Q: The target is a bacterial 3-hydroxyacyl-ACP dehydratase, and the binder is a 64-residue minibinder. These are the two starting sequences.
Target: MDIEKLIPHRDRMKLIDEVLDINADKVTTSARVSDKWPLYQEGFVDPIVLIEIVAQTAAAHIRWKKGVDKGGGGGWLVGIKSADFFLDRIPLYTELITSVIPLSSAENYNVIEGTVMAGKDILGRVRIQVFRSEY
Starting binder: SISFELTKEEAIQLIKETKQILKDNGGDIDAAAEYYSKKLAKKVKNSEKKELLAGLLLFLFFFN
What does this enzyme do, and what does the binding site look like?

A: Enzymes of this family carry out the dehydration step of bacterial fatty acid synthesis. The site is mostly greasy. Its centre is a strand running from Gly74 to Ala83, with Trp76, Leu77, Val78 and Ile80 along it. Beside that lies a helix carrying Ile48, Glu52, Ala59 and Arg63, and around the edge are loops with Pro8, His9, Met13, Leu39 and a run of glycines. Charge is sparse: Lys81, Glu52 and Arg63 are the main examples. The binder meets this surface with an N-terminal segment, three helices and a C-terminal tail. Both the complexes and the verdicts on binding come from computed models, not from measurements.

Q: Take the starting design as the template. The first mutant is G55L/L60I, with position 55 at the end of the third helix and 60 in the tail. How does it fare?

A: It scores level with the template, which stays unchanged. The binder's Leu55 finds no lasting partner on the target, and neither did Gly55. Ile60 rests against the target's Ala55, Trp76 and Leu77, where Leu60 only grazed Ala55 and Leu77. Exchanging one greasy side chain for another of equal size is a mild change, which may be why little moves.

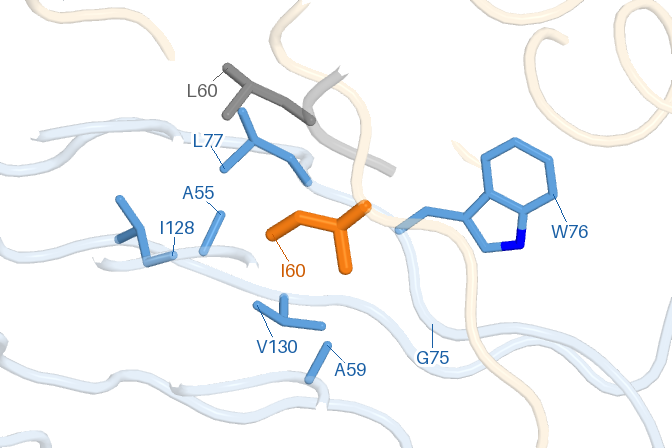
Close-up of L60I, with the old side chain in gray, the new one in orange and target residues including Ala55, Trp76 and Leu77 in blue. These views use one predicted model apiece and draw its polar contacts as dashes; the text goes by what most predictions agree on, which may be fewer bonds.

Q: What about F59R/F62I, two substitutions in the tail?

A: Computed binding is about the same, so neither substitution is kept. The binder's Phe59 lay against the target's Glu52; Arg59 instead sits by the target's His9 and makes a backbone hydrogen bond to it. Ile62 trades Ala59 and Gly75 of the target for Arg63 and Gly74, while the binder's Leu58 picks up Glu52. Contacts seem to be exchanged rather than lost, which fits a level result.

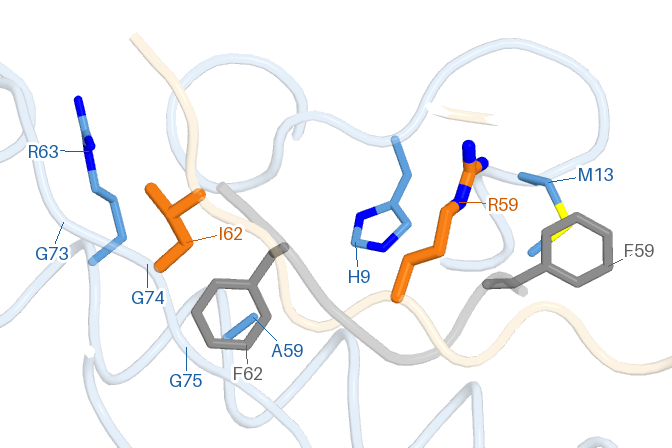
Close-up of F59R and F62I, with target residues including His9, Arg63 and Gly74.

Q: Next is I15A, a single substitution in the first helix.

A: This mutant ranks lower, and the template keeps Ile15. That side chain presses against the target's Trp76 and Phe131. The model of the Ala15 version is too uncertain to say what replaces those contacts. A likely reason is that alanine is too small to cover two large aromatic residues.

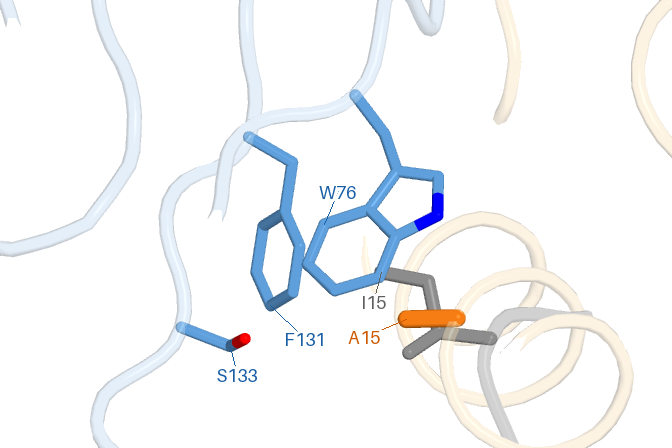
Close-up of I15A beside the target's Trp76, Phe131 and Ser133.

Q: And E5D/Y36M, one change in the N-terminal segment and one in the second helix?

A: The pair is predicted to destabilize the complex, and the template stands. In the template, the binder's Glu5 forms a salt bridge with the target's Lys81 and a hydrogen bond to Gln129. Tyr36 leans on Trp76, and its side chain hydrogen-bonds to the backbone of Leu77. No trustworthy pose shows what follows. Aspartate is shorter than glutamate, and methionine lacks tyrosine's ring and hydroxyl, so either change could hurt; the pair doesn't say which does.

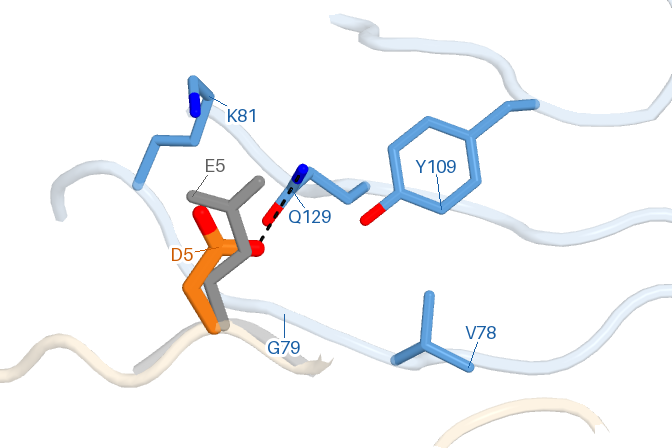
Close-up of E5D, with target residues including Lys81 and Gln129.

Q: Now L60F/F63Y, both in the tail.

A: The mutant ranks alongside the template and isn't carried forward. The binder's Phe60 settles on the target's Trp76 and gains a backbone hydrogen bond to His9. Tyr63 reaches Arg63, Gly73 and Gly74, where Phe63 only skimmed Pro8 and Gly73. Against that, the binder's Glu5 loses its hydrogen bond to Gln129. Gains and losses may roughly cancel.

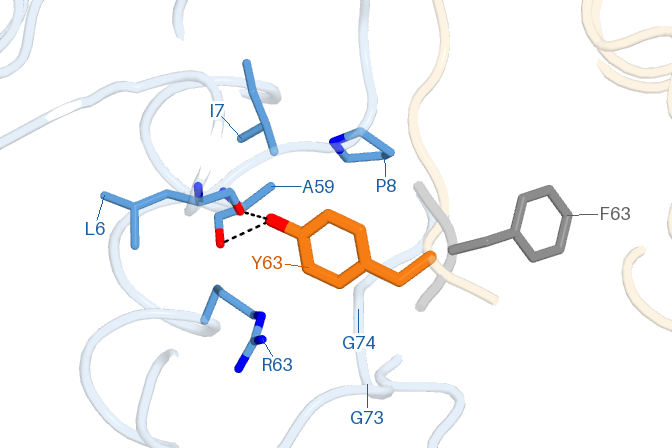
Close-up of F63Y near the target's Pro8, Arg63, Gly73 and Gly74.

Q: What does L6R do, in the N-terminal segment?

A: It scores below the template, so Leu6 stays. Leu6 nestles against the target's Val78, and the two residues also share a hydrogen bond between their backbones. The arginine version has no reliable pose. The probable problem is a charged side chain placed where the target offers a greasy one.

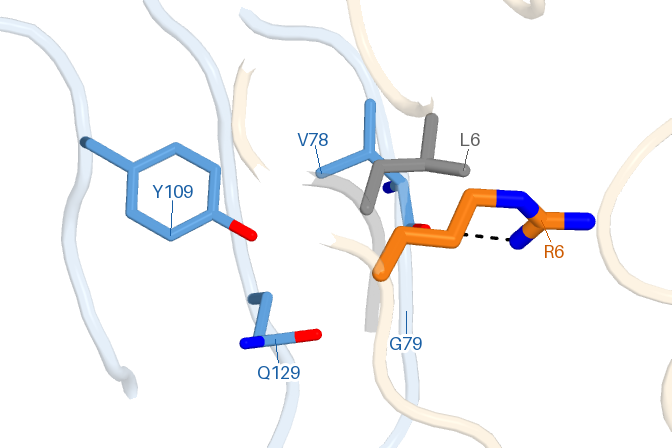
Close-up of L6R, with the target's Val78, Gly79, Tyr109 and Gln129.

Q: L40Q/F59Q puts glutamine in the second helix and in the tail. What is the outcome?

A: Computed binding goes down by a large margin, and both substitutions are dropped. The binder's Leu40 touches the target's Leu77, and Phe59 touches Glu52; neither glutamine can be placed with confidence. Polar glutamine is a poor match for Leu77, which may count against L40Q. F59R, tried with F62I, left the ranking level, so position 59 can accept at least one polar residue in that setting. The two glutamines are never tested apart.

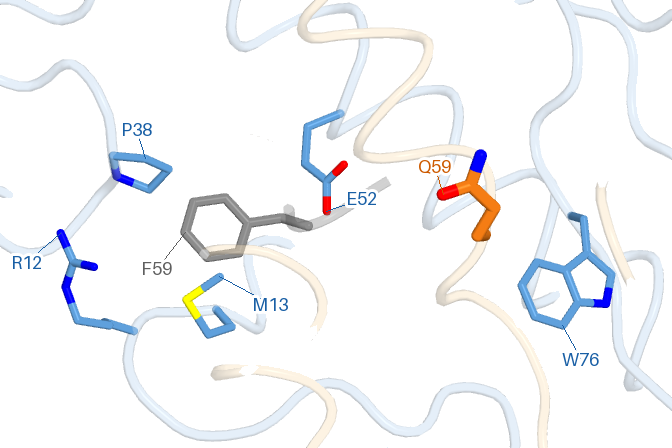
F59Q laid onto the earlier design's pose, with target residues including Met13, Glu52 and Trp76.

Q: How about F4M/Y36W, in the N-terminal segment and the second helix?

A: The mutant ranks lower, and the template is unchanged. The binder's Phe4 covers the target's Val78, Gly79 and Ile80 and pairs with Ile80 backbone to backbone. Tyr36 has the Trp76 and Leu77 contacts already described. The new model is too unsure to show their fate. Methionine gives up an aromatic ring at position 4, and tryptophan gives up tyrosine's hydroxyl at 36; either could matter, and the result doesn't separate them.

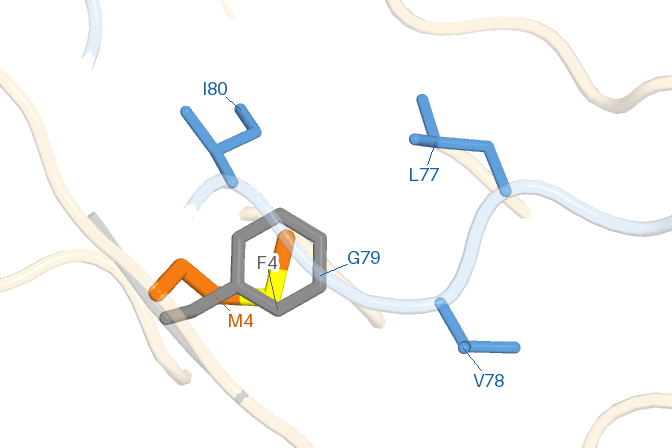
Close-up of F4M along the target's Leu77, Val78, Gly79 and Ile80.

Q: F61M is a single substitution in the tail. Where does it land?

A: No real change: it is predicted to bind about as well as the template, which keeps Phe61. The phenylalanine sits on the target's Trp76, while Met61 moves to Ala59 and gains a backbone-to-backbone hydrogen bond with Gly75. Elsewhere, the binder's Lys8 leaves Phe131 and forms a salt bridge with the target's Glu107. Methionine is still greasy, which may be enough here.

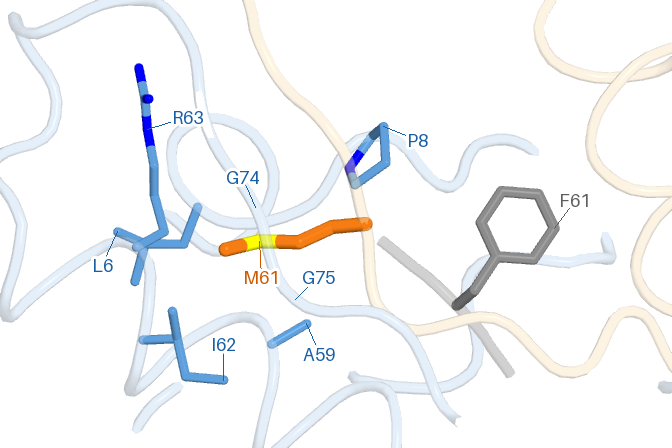
F61M with the old binder laid onto the new pose, near target residues including Ala59, Gly74 and Gly75.

Q: Then L57H/F63N, again in the tail.

A: This mutant ranks higher than the template and replaces it, so His57 and Asn63 are carried forward. The binder's Leu57 only brushed the target's Leu77, whereas His57 lies against Met13. The side chain of Asn63 hydrogen-bonds to the backbone of Gly72, in the glycine loop that Phe63 hardly used. The binder's Leu52 also gains Ile48, and Leu58 gains a backbone hydrogen bond to Glu52, though Leu40 lets go of Leu77. A polar side chain plausibly suits a loop with exposed backbone, but the two substitutions share the credit.

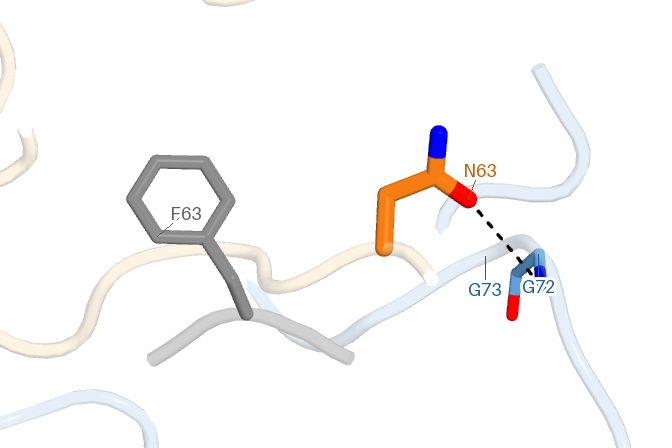
F63N with the old binder laid onto the new pose, beside the target's Gly72 and Gly73.

Q: On that template, what does N64S do at the last residue?

A: It scores on a par with the template, and Asn64 remains. Ser64 rests on the target's Gly71, where Asn64 had only slight contact with Gly71 and Gly72. His57 of the binder also gains a backbone hydrogen bond to Glu52. These small gains don't shift the ranking, and the contacts don't show why.

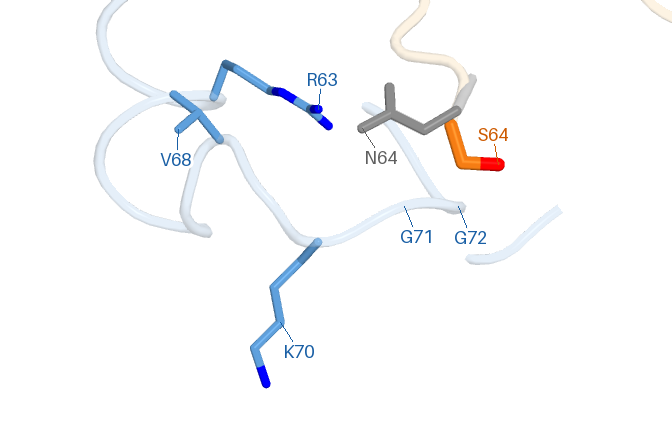
Close-up of N64S, with target residues including Arg63, Gly71 and Gly72.

Q: S3E is next, near the start of the chain.

A: The substitution is predicted to stabilize the complex, so Glu3 joins the template. Ser3 hardly met the target's Ile80 and Lys81, while Glu3 lies along Ser82. The binder's Phe4 gives up a contact with Leu77 in the process. The likeliest benefit is reach, since glutamate is the longer side chain.

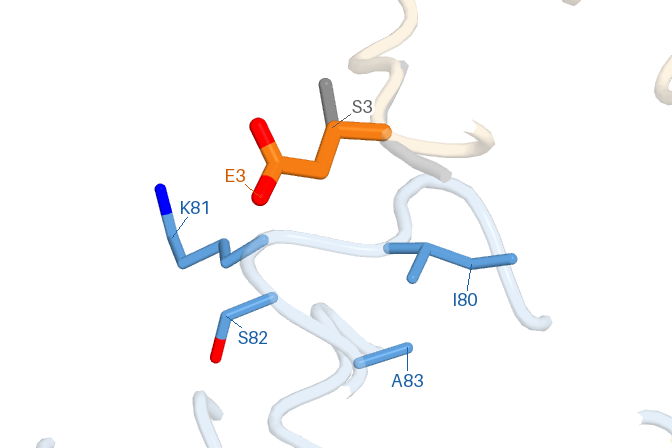
Close-up of S3E, with the target's Ile80, Lys81, Ser82 and Ala83.

Q: L52A/G55L/L60I combines two changes in the third helix with one in the tail. What happens?

A: Computed binding goes up, and all three substitutions enter the template. The binder's Ala52 still touches the target's Leu39 and Ile48 despite its smaller size. Leu55 now lies on Leu39, where Gly55 merely grazed Pro38. Ile60 keeps Trp76 but gives up several neighbours that Leu60 had. The binder's Ile29 reaches Pro8, and His57 makes backbone hydrogen bonds to His9 and Glu52. G55L/L60I was neutral on the starting design, so the gain may come from L52A or from the altered background; the trio can't settle it.

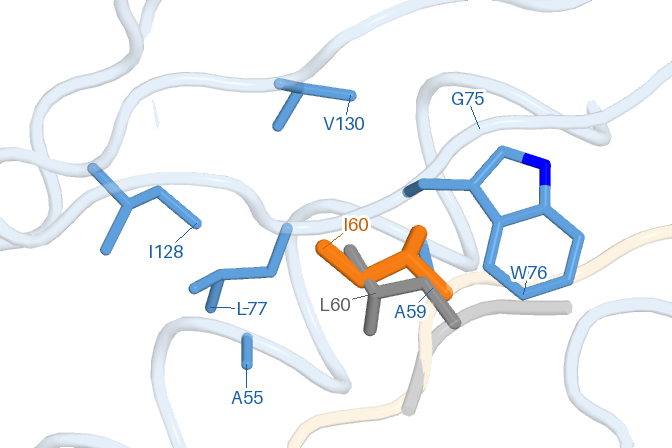
Close-up of L60I in the triple mutant, with target residues including Ala55, Trp76 and Leu77.

Q: And I15W/L56I, in the first helix and just after the third?

A: The mutant falls far below the template, which keeps Ile15 and Leu56. Ile15 sits on the target's Trp76 and Phe131, and Leu56 on Pro38, Leu39 and Glu52. Neither replacement has a dependable pose. Tryptophan may be too bulky for position 15, but L56I could also contribute.

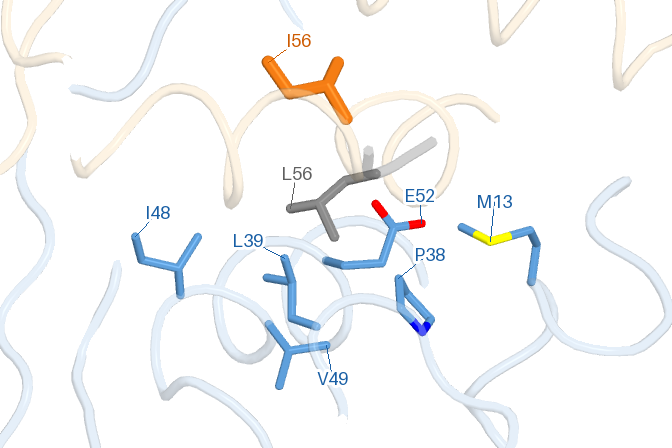
L56I laid onto the earlier design's pose, with target residues including Pro38, Leu39 and Glu52.

Q: L53K changes one residue in the third helix. How does it rank?

A: Far lower, and Leu53 stays. The leucine makes light contact with the target's Ile48, Ile51 and Ile80; Lys53 makes no lasting contact. The whole pose shifts. The binder's Lys49 loses Ile48, and Ala52 loses both Leu39 and Ile48, while Phe4, Phe59 and Phe62 pick up new contacts that don't make up for it. A charge facing three isoleucines is the probable cause.

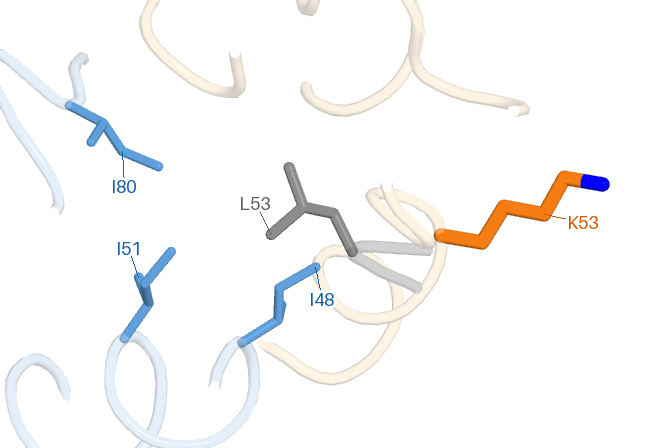
Close-up of L53K facing the target's Ile48, Ile51 and Ile80.

Q: F4Y adds only a hydroxyl in the N-terminal segment. What is the result?

A: It is predicted to destabilize the complex strongly, so Phe4 is retained. Tyr4 keeps the target's Gly79 and Ile80, including the backbone pairing, and even adds Val78. The losses lie elsewhere: the binder's Glu3 leaves Ser82, and Leu58 drops its backbone hydrogen bond to Glu52. The added polarity may be unwelcome on this greasy strand, but the contacts don't fully explain so large a drop.

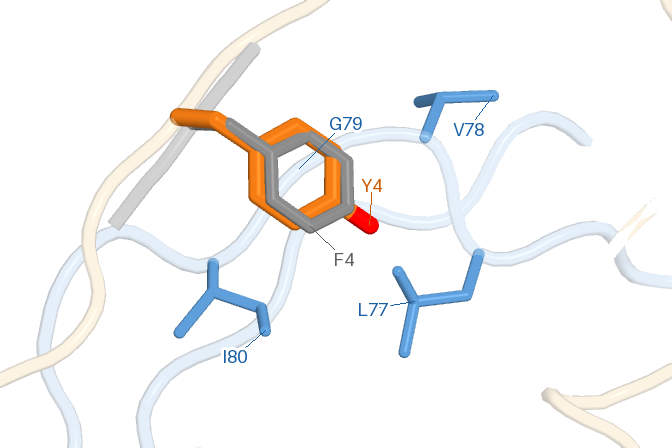
Close-up of F4Y along the target's Leu77, Val78, Gly79 and Ile80.

Q: What of E3S/T18A/H57F, spread over the N-terminal segment, the first helix and the tail?

A: The triple mutant ranks far lower, and none of it is kept. Ser3 returns to a faint touch on the target's Ile80 and Lys81. Ala18 still meets Trp76, as Thr18 did. Phe57 stays on Met13 but loses the backbone hydrogen bonds to His9 and Glu52. The binder's Glu5 also loses its salt bridge with Lys81, and new contacts from Leu53 and Leu56 don't compensate. Losing the longer Glu3 side chain may contribute, but the blame can't be divided.

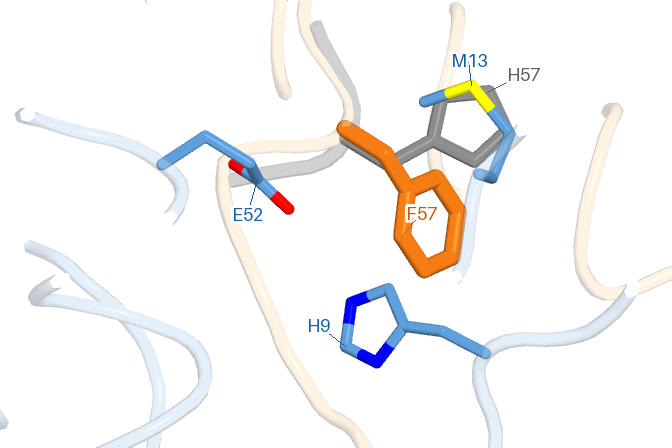
Close-up of H57F, with the target's His9, Met13 and Glu52.

Q: Finally, E3D keeps the charge at position 3 but shortens the side chain.

A: It scores far below the template, so Glu3 stays. Asp3 loses the target's Ser82 and only skims Ile80 and Lys81. His57 of the binder also drops its backbone hydrogen bond to Glu52, despite fresh contacts from Ile2 and Leu56. Because the charge is unchanged, length is the likely issue.

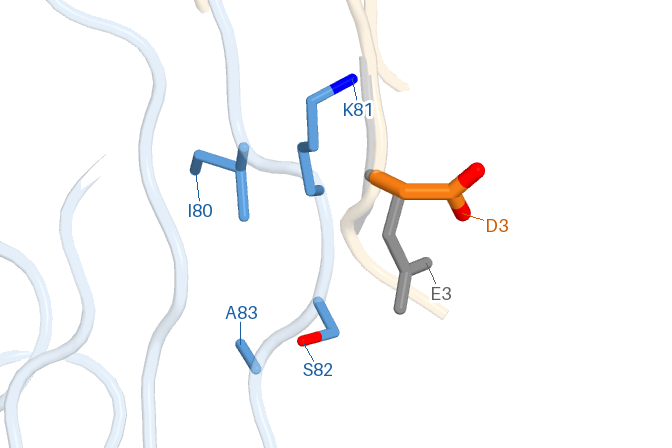
Close-up of E3D, with the target's Ile80, Lys81, Ser82 and Ala83.

Q: Which design is best overall, then?

A: The template after L52A/G55L/L60I. It differs from the start by S3E, L52A, G55L, L57H, L60I and F63N, and it ranks far above it in the predictions.
Final binder: SIEFELTKEEAIQLIKETKQILKDNGGDIDAAAEYYSKKLAKKVKNSEKKEALALLHLFIFFNN

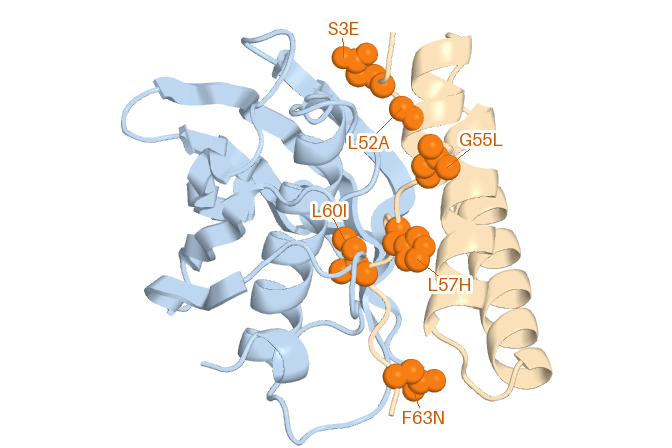
The whole final complex, with the target in pale blue, the binder in pale orange and the side chains that differ from the start as orange spheres.

Q: What does this target want from a binder?

A: The predictions favor a greasy N-terminal segment along the target's central strand, with phenylalanine at 4 and leucine at 6; a hydroxyl at 4 or a charge at 6 is best avoided. At position 3 they favor glutamate, since aspartate falls short and serine does worse in company. In the helices, they favor isoleucine at 15 over alanine, and probably over tryptophan, and leucine at 53, where lysine fails. Glu5, Tyr36, Leu40 and Leu56 look worth keeping, but they were only changed in pairs, so that advice is tentative. His57 and Asn63 arrived together, and so did Ala52, Leu55 and Ile60; each set is favored as a set. The tail is more forgiving: several swaps at 59 to 64 leave the ranking level. The safest reading is to match grease with grease on the strand and helix, and to save polar groups for the loops and the strand's far end.